# Reading a nanobody interface with ribosomal protein uL29

The target is large ribosomal subunit protein uL29 from Gemmatimonadota: MNAQEIRDLTDDEIDVQIETARTELFDLRFRASFEETDTGMIGKTRRLVARLMTIRHERKQVGDTDG

The starting binder is a nanobody (VHH): QVQLVESGGGPVEAGGSLRLSCAASGRTASIIATAWFRQAPGKEREFLSVLSATGLIKSIADSVKGRFTMSRDPAKITVYLQMNGLKPEDTAVYYCAAATSYRGGYFTDPEDYDDWGQGTQVTVSS

Backbone model:
């Protein structure tokens, strides 16, 4: 999911994406060793979470300013 | 609100192959998981396969493992179910489903899914 696709999501939808991806990452670390886990996908997912949180933070700053 | 349209079903001889497609439209960026289910007459919907949007959750039901493969196009708007070695017991309506809300777990229950396609009939003759 690229930045443009993320900007098309509502705040609630961004929160769902973050929650789901973080839970998947957390579960993967504890489940360990599901044989076909691609470590490249873990990195991509971490970067996706960072991007989602950046855009969410950006929206909260606009909503928190006297704008 | 994601609209899903399955295609590729039909009659096929035992041992044959079919490739089902599921095209998504609408708010497709909101999808967190896409799955295939099937329902034979008089039975409950059976989970077949799931891919989460991140790709970290991917699984396939033991009953079809080795014969069925789920995949997704690079744009993530179309998912596929490649079905090989088809048997008469695979006769069912095949459904595509998309989740846009998260309820915990691994997306293997029909109740995890918010939007459903109309289904496509697969009939395997002996």
């Amino acid at each position: 999911m690229n930045a443009q696709e993320i900007r098309d999501l509502t705040d609630d939808e961004i929160d769902v994406q973050i929650e789901t991806a973080r839970t998947e990452l957390f579960d993967l670390r504890f489940r360990a060793s599901f044989e076909e886990t691609d470590t490249g996908m873990i990195g991509k997912t971490r970067r996706l979470v960072a991007r989602l949180m950046t855009i969410r933070h950006e929206r909260k700053q606009v909503g928190d300013t006297d704008g | 609100q994601v609209q899903l349209v399955e295609s590729g079903g039909g009659p096929v001889e035992a041992g044959g192959s079919l490739r089902l497609s599921c095209a998504a439209s609408g708010r497709t960026a909101s999808i967190i998981a896409t799955a295939w289910f099937r329902q034979a007459p008089g039975k409950e919907r059976e989970f077949l396969s799931v891919l989460s949007a991140t790709g970290l959750i991917k699984s396939i039901a033991d009953s079809v493992k080795g014969r069925f493969t789920m995949s997704r196009d690079p744009a993530k708007i179309t998912v596929y179910l490649q079905m090989n070695g088809l048997k008469p017991e695979d006769t069912a309506v095949y459904y595509c489903a998309a989740a846009t809300s998260y309820r915990g777990g691994y997306f293997t229950d029909p109740e995890d899914y918010d939007d459903w396609g109309q289904g496509t009939q697969v009939t395997v003759s002996s």

The site is mostly helical. It takes in acidic target residues such as Glu13, Glu24 and Asp27, and nonpolar ones such as Val16, Leu28 and Met41. Numbering runs sequentially along each chain and follows no antibody scheme.

Nothing here is measured: the structures are predicted, and every binding outcome is inferred from them. Each variant is one binder mutation applied to the reference, meaning the best design so far.

## Variant 1: Leu56 to Tyr

Q: My budget covers only variants predicted to improve binding. Does Leu56 to Tyr qualify?

A: It doesn't; predicted binding goes down. In CDR2, Leu56 rests against the target's Glu24, Leu25, Leu28, Met41, Ile42 and Thr45. With tyrosine, the complex cannot be modelled reliably. This largely nonpolar patch may lack room for a bulky ring.

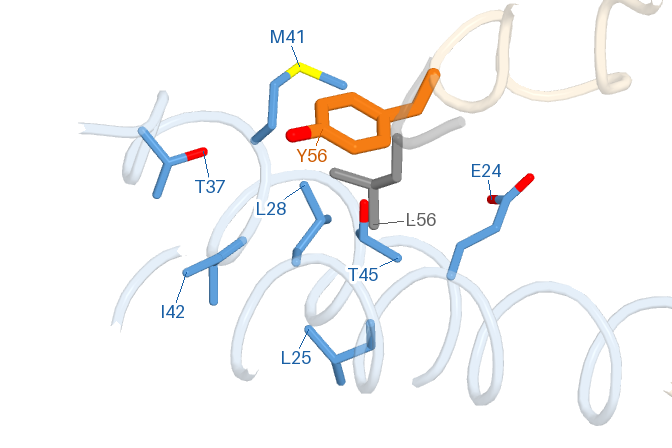
Leu56 to Tyr near target Leu28, Met41 and Ile42, with the old side chain gray, the new one orange and target residues blue. Dashes in these pictures mark polar contacts in a single prediction; some don't hold up in repeat predictions, and the text doesn't count them.

## Variant 2: Arg27 to Tyr

Q: Does Arg27 to Tyr make the modelled binder stickier?

A: No, much less sticky. Arg27, in CDR1, forms a salt bridge with target Glu13 and a hydrogen bond to the backbone of target Asp8. The variant has no dependable placement. Neutral tyrosine cannot replace the charge pairing, which likely helps anchor the loop.

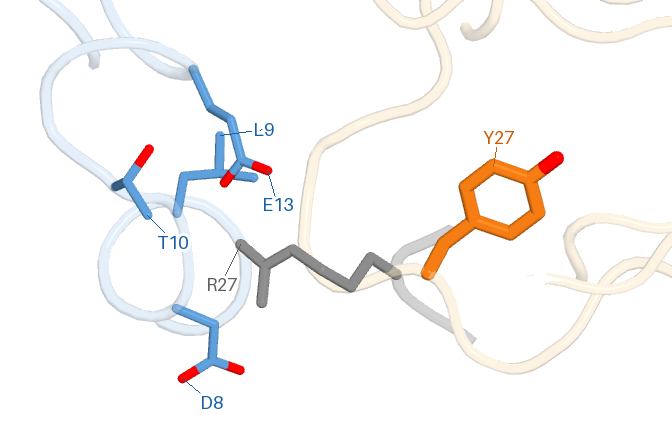
Arg27 to Tyr, overlaid on the reference pose, near target Asp8 and Glu13.

## Variant 3: Tyr106 to Arg

Q: In what direction, if any, would Tyr106 to Arg move predicted binding?

A: It stays about put. Tyr106, in CDR3, lies against target Arg31, and the mutation brings two positive charges close together. That would normally repel, so the contacts don't explain the tolerance.

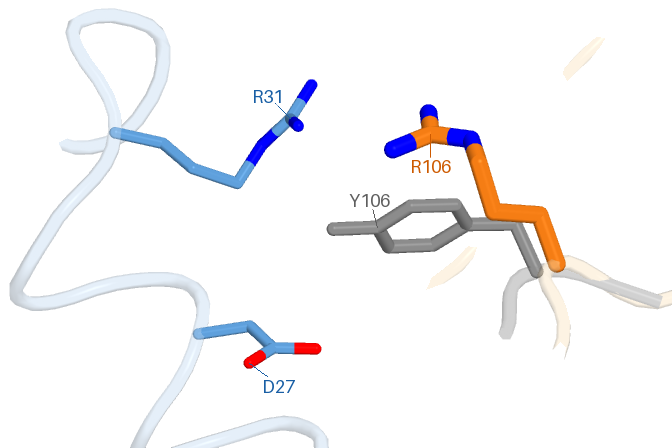
Tyr106 to Arg beside target Asp27 and Arg31.

## Variant 4: Ser52 to Arg

Q: Does Ser52 to Arg undermine what the reference does well?

A: Yes, predicted binding suffers. Ser52, in CDR2, hydrogen-bonds to target Glu24. Arginine could in principle pair with that acid, yet the variant's position on the target is uncertain. Its long side chain may not fit where a short hydroxyl does.

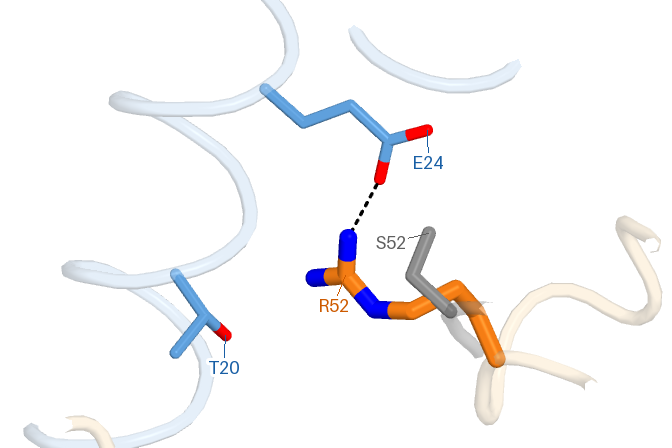
Ser52 to Arg near target Thr20 and Glu24.

## Variant 5: Gly55 to Ser

Q: What's the predicted binding verdict on Gly55 to Ser?

A: Indifferent: no real change. Gly55, in CDR2, only grazes target Met41, and serine does the same. The added hydroxyl finds no hydrogen-bond partner on the target.

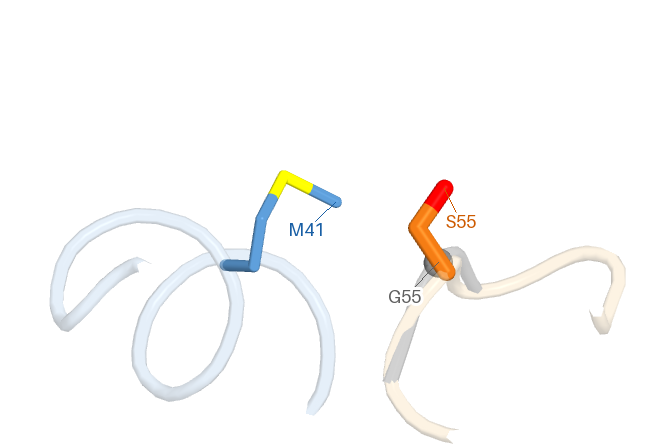
Gly55 to Ser beside target Met41.

## Variant 6: Leu56 to Arg

Q: If only predicted gains earn a place in my budget, does Leu56 to Arg qualify?

A: It doesn't; predicted binding drops steeply. Leucine's snug contact with target Leu28, Met41 and their neighbors gives way to an unreliable pose. Arginine probably adds the cost of burying a charge to that of fitting a larger side chain.

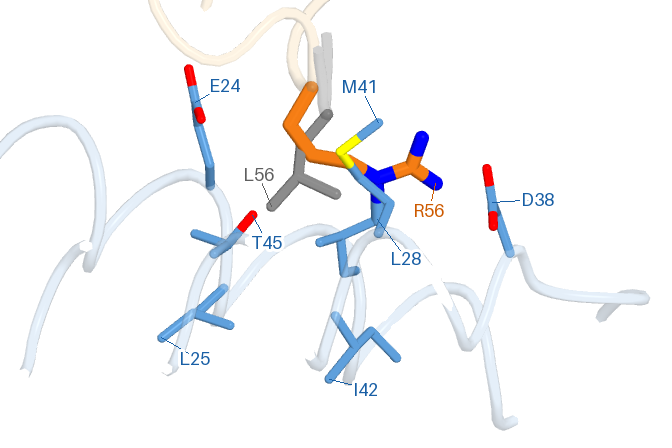
Leu56 to Arg among target Glu24, Leu28, Met41 and Ile42.

## Variant 7: Ser101 to Asp

Q: Is the binder predicted to be stickier with Ser101 to Asp?

A: No, about equally sticky. This CDR3 position just brushes target Val16 with either residue. The new charge probably stays in solvent.

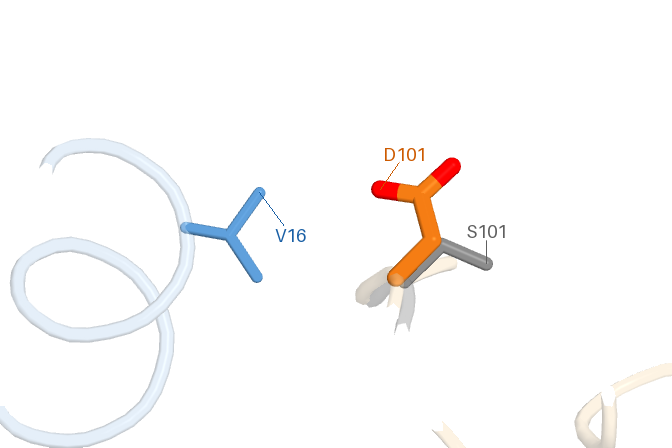
Ser101 to Asp near target Val16.

## Variant 8: Ser30 to Ala

Q: Which way, if any, does Ser30 to Ala shift computed binding?

A: Neither way, to speak of. In CDR1, alanine keeps serine's contact with target Glu13 and adds a backbone hydrogen bond to target Gln17, without a clear payoff. The serine hydroxyl appears dispensable.

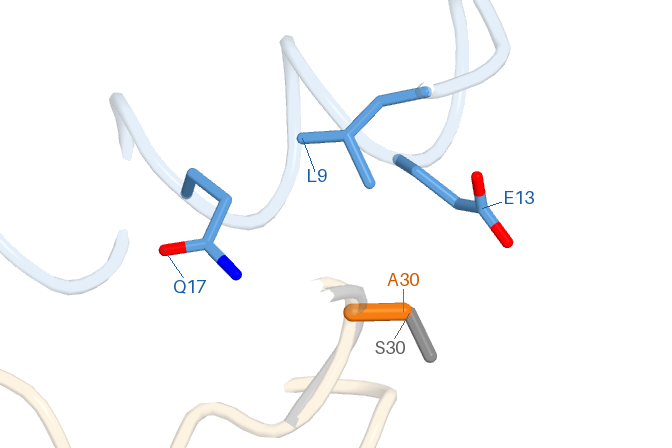
Ser30 to Ala near target Leu9, Glu13 and Gln17.

## Variant 9: Gly55 to Val

Q: Does Gly55 to Val undercut the reference's predicted binding?

A: No, it keeps pace. Valine sits properly against target Met41, which glycine scarcely reaches. Extra nonpolar contact here seems to count for little, and the starting design remains the reference.

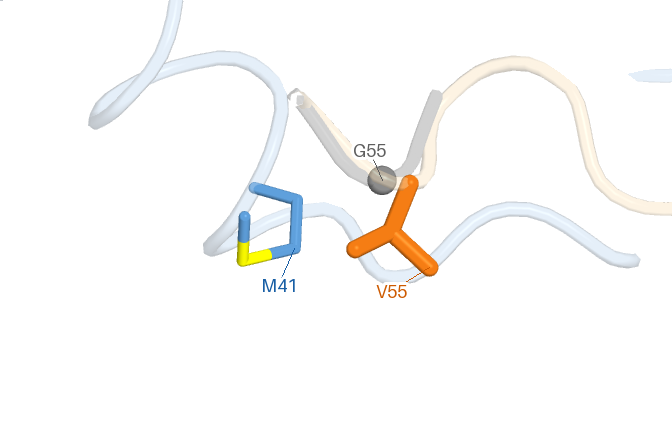
Gly55 to Val beside target Met41.

## Variant 10: Leu56 to Val

Q: What verdict do the predictions give on Leu56 to Val?

A: Favorable: stronger predicted binding, and this variant becomes the reference. Valine keeps target Glu24, Leu28 and Met41 but gives up Leu25, Ile42 and Thr45. Elsewhere, binder Ile31 loses its backbone hydrogen bond to target Gln17, and binder Thr54 comes away from target Thr45.

These losses don't explain the gain. Taken with the tyrosine and arginine results, it suggests a cramped spot where a compact nonpolar residue seats best.

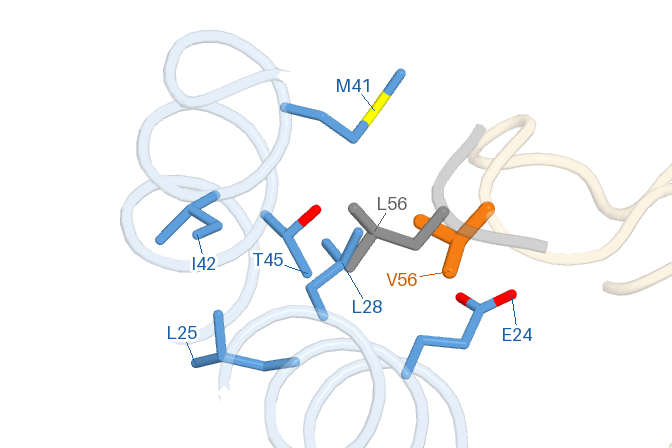
Leu56 to Val among target Glu24, Leu28, Met41 and Ile42.

## Variant 11: Tyr102 to Thr

Q: I can afford only variants expected to improve binding. Does Tyr102 to Thr make the cut?

A: It doesn't; predicted binding falls far below the Val56 reference. Tyr102, in CDR3, spans target Glu19, Thr20 and Thr23, while threonine reaches only Glu19. Binder Ala29 also loses its backbone hydrogen bond to target Gln17. The broad ring likely steadies the binder along this helix.

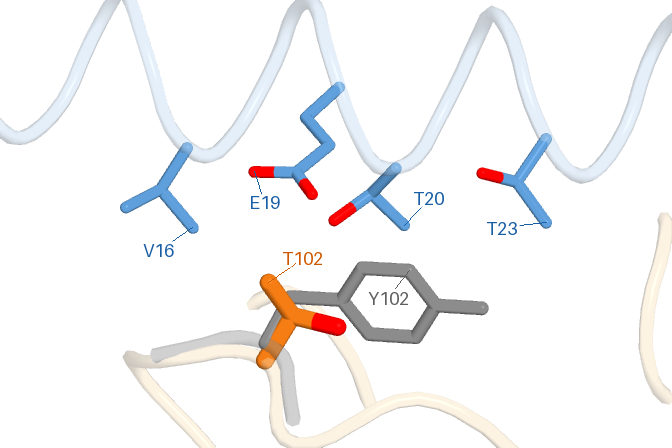
Tyr102 to Thr near target Glu19, Thr20 and Thr23.

## Variant 12: Tyr102 to Asp

Q: Does Tyr102 to Asp make for a stickier binder in the model?

A: No, far less sticky, and no trustworthy pose emerges. Like threonine, aspartate lacks the ring that covers target Glu19, Thr20 and Thr23. Its charge may also repel Glu19.

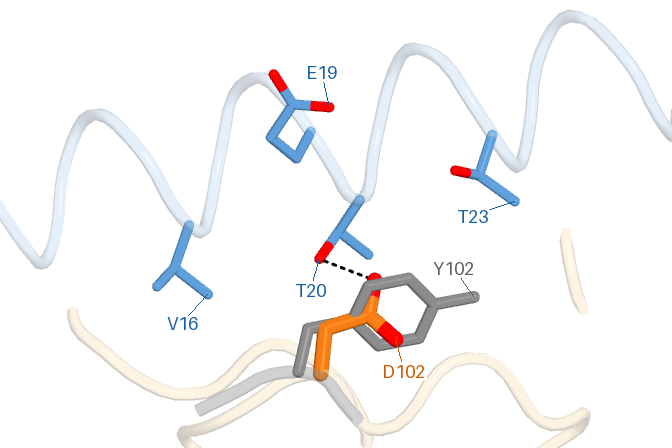
Tyr102 to Asp near target Glu19, Thr20 and Thr23.

## Variant 13: Ser101 to Arg

Q: Where, if anywhere, does Ser101 to Arg push predicted binding?

A: It stays roughly level. Arginine, like serine, only skims target Val16. Since either charge is tolerated, this position probably contributes little.

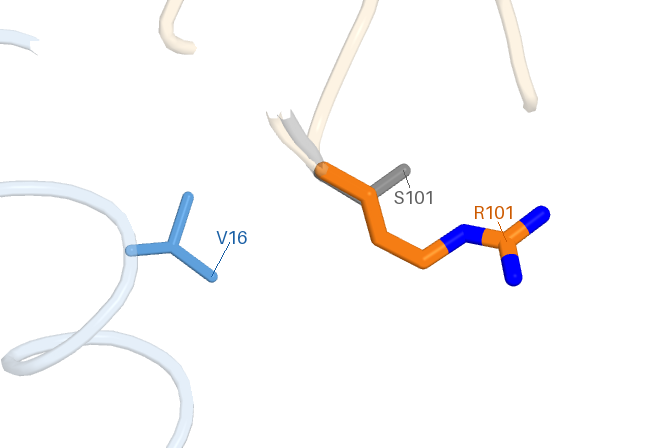
Ser101 to Arg near target Val16.

## Variant 14: Thr54 to Ser

Q: Does Thr54 to Ser erode the reference's modelled hold on the target?

A: Yes, severely. Thr54, in CDR2, both hydrogen-bonds to target Glu24 and presses against it. Serine retains a hydroxyl, yet the binder can no longer be placed with confidence. Threonine's methyl group may fill space and hold the hydroxyl in position.

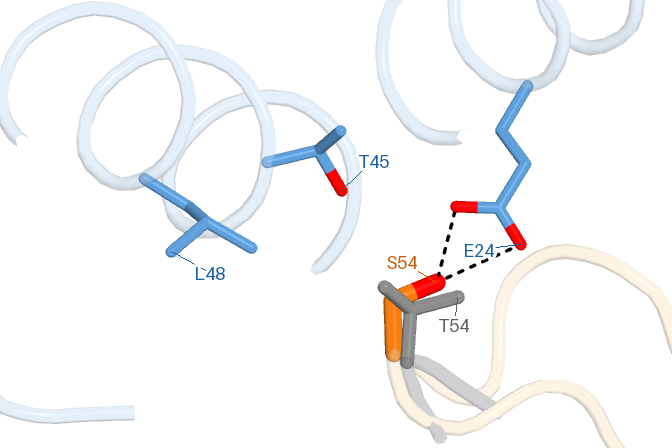
Thr54 to Ser near target Glu24, Thr45 and Leu48.

## Variant 15: Ser30 to Gly

Q: What's the computed verdict on Ser30 to Gly?

A: Unfavorable: weaker predicted binding. Serine's firm contact with target Glu13 becomes a faint touch on Leu9, Glu13 and Gln17. Binder Ala29 loses its backbone hydrogen bond to Gln17. Since alanine is tolerated, a small side chain seems enough, whereas glycine may loosen the loop.

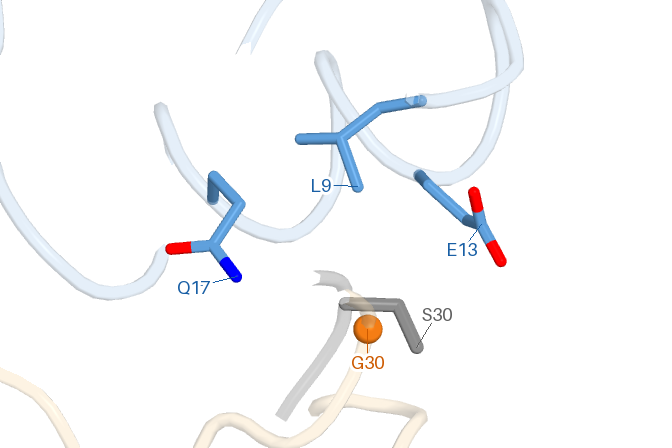
Ser30 to Gly near target Leu9, Glu13 and Gln17.

## Variant 16: Ile57 to Phe

Q: With my budget reserved for predicted improvements, does Ile57 to Phe qualify?

A: It qualifies; predicted binding rises greatly, and the mutation is kept. Ile57, in CDR2, meets only target Glu24, whereas phenylalanine extends across Thr23, Glu24 and Asp27. Binder Phe107 also gains contact with target Thr20. A flat ring probably suits this helix face because even polar side chains offer carbon surfaces to lie on.

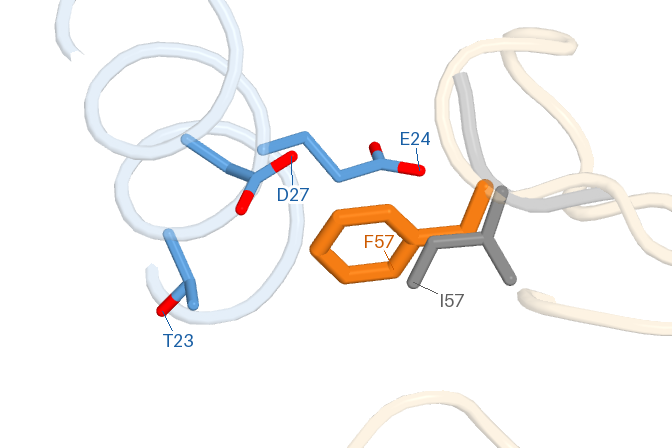
Ile57 to Phe beside target Thr23, Glu24 and Asp27.

## What this target wants from a binder

The best design carries Leu56 to Val and Ile57 to Phe: QVQLVESGGGPVEAGGSLRLSCAASGRTASIIATAWFRQAPGKEREFLSVLSATGVFKSIADSVKGRFTMSRDPAKITVYLQMNGLKPEDTAVYYCAAATSYRGGYFTDPEDYDDWGQGTQVTVSS

It is predicted to bind far better than the start, though confidence in its modelled interface is only moderate.

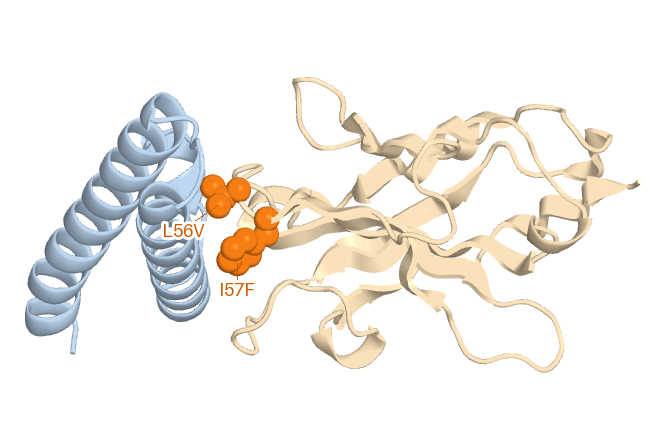
The final complex, with the target pale blue, the binder pale orange and the side chains changed from the start as orange spheres.

The predictions favor aromatic rings along the target helix: binder Tyr102 over Glu19, Thr20 and Thr23, and binder Phe57 over Thr23, Glu24 and Asp27. Against target Leu28 and Met41, they favor a compact nonpolar residue, Val56. They also favor keeping the binder's polar anchors, with Arg27 paired to target Glu13, and Ser52 and Thr54 hydrogen-bonded to target Glu24. Binder position 30 does well with serine or alanine, while 55, 101 and 106 tolerate the substitutions tried.

On the binder, the predictions argue against bulky residues at 52 or 56, small ones at 102, glycine at 30, removing the charge at 27, and trimming Thr54 even to serine.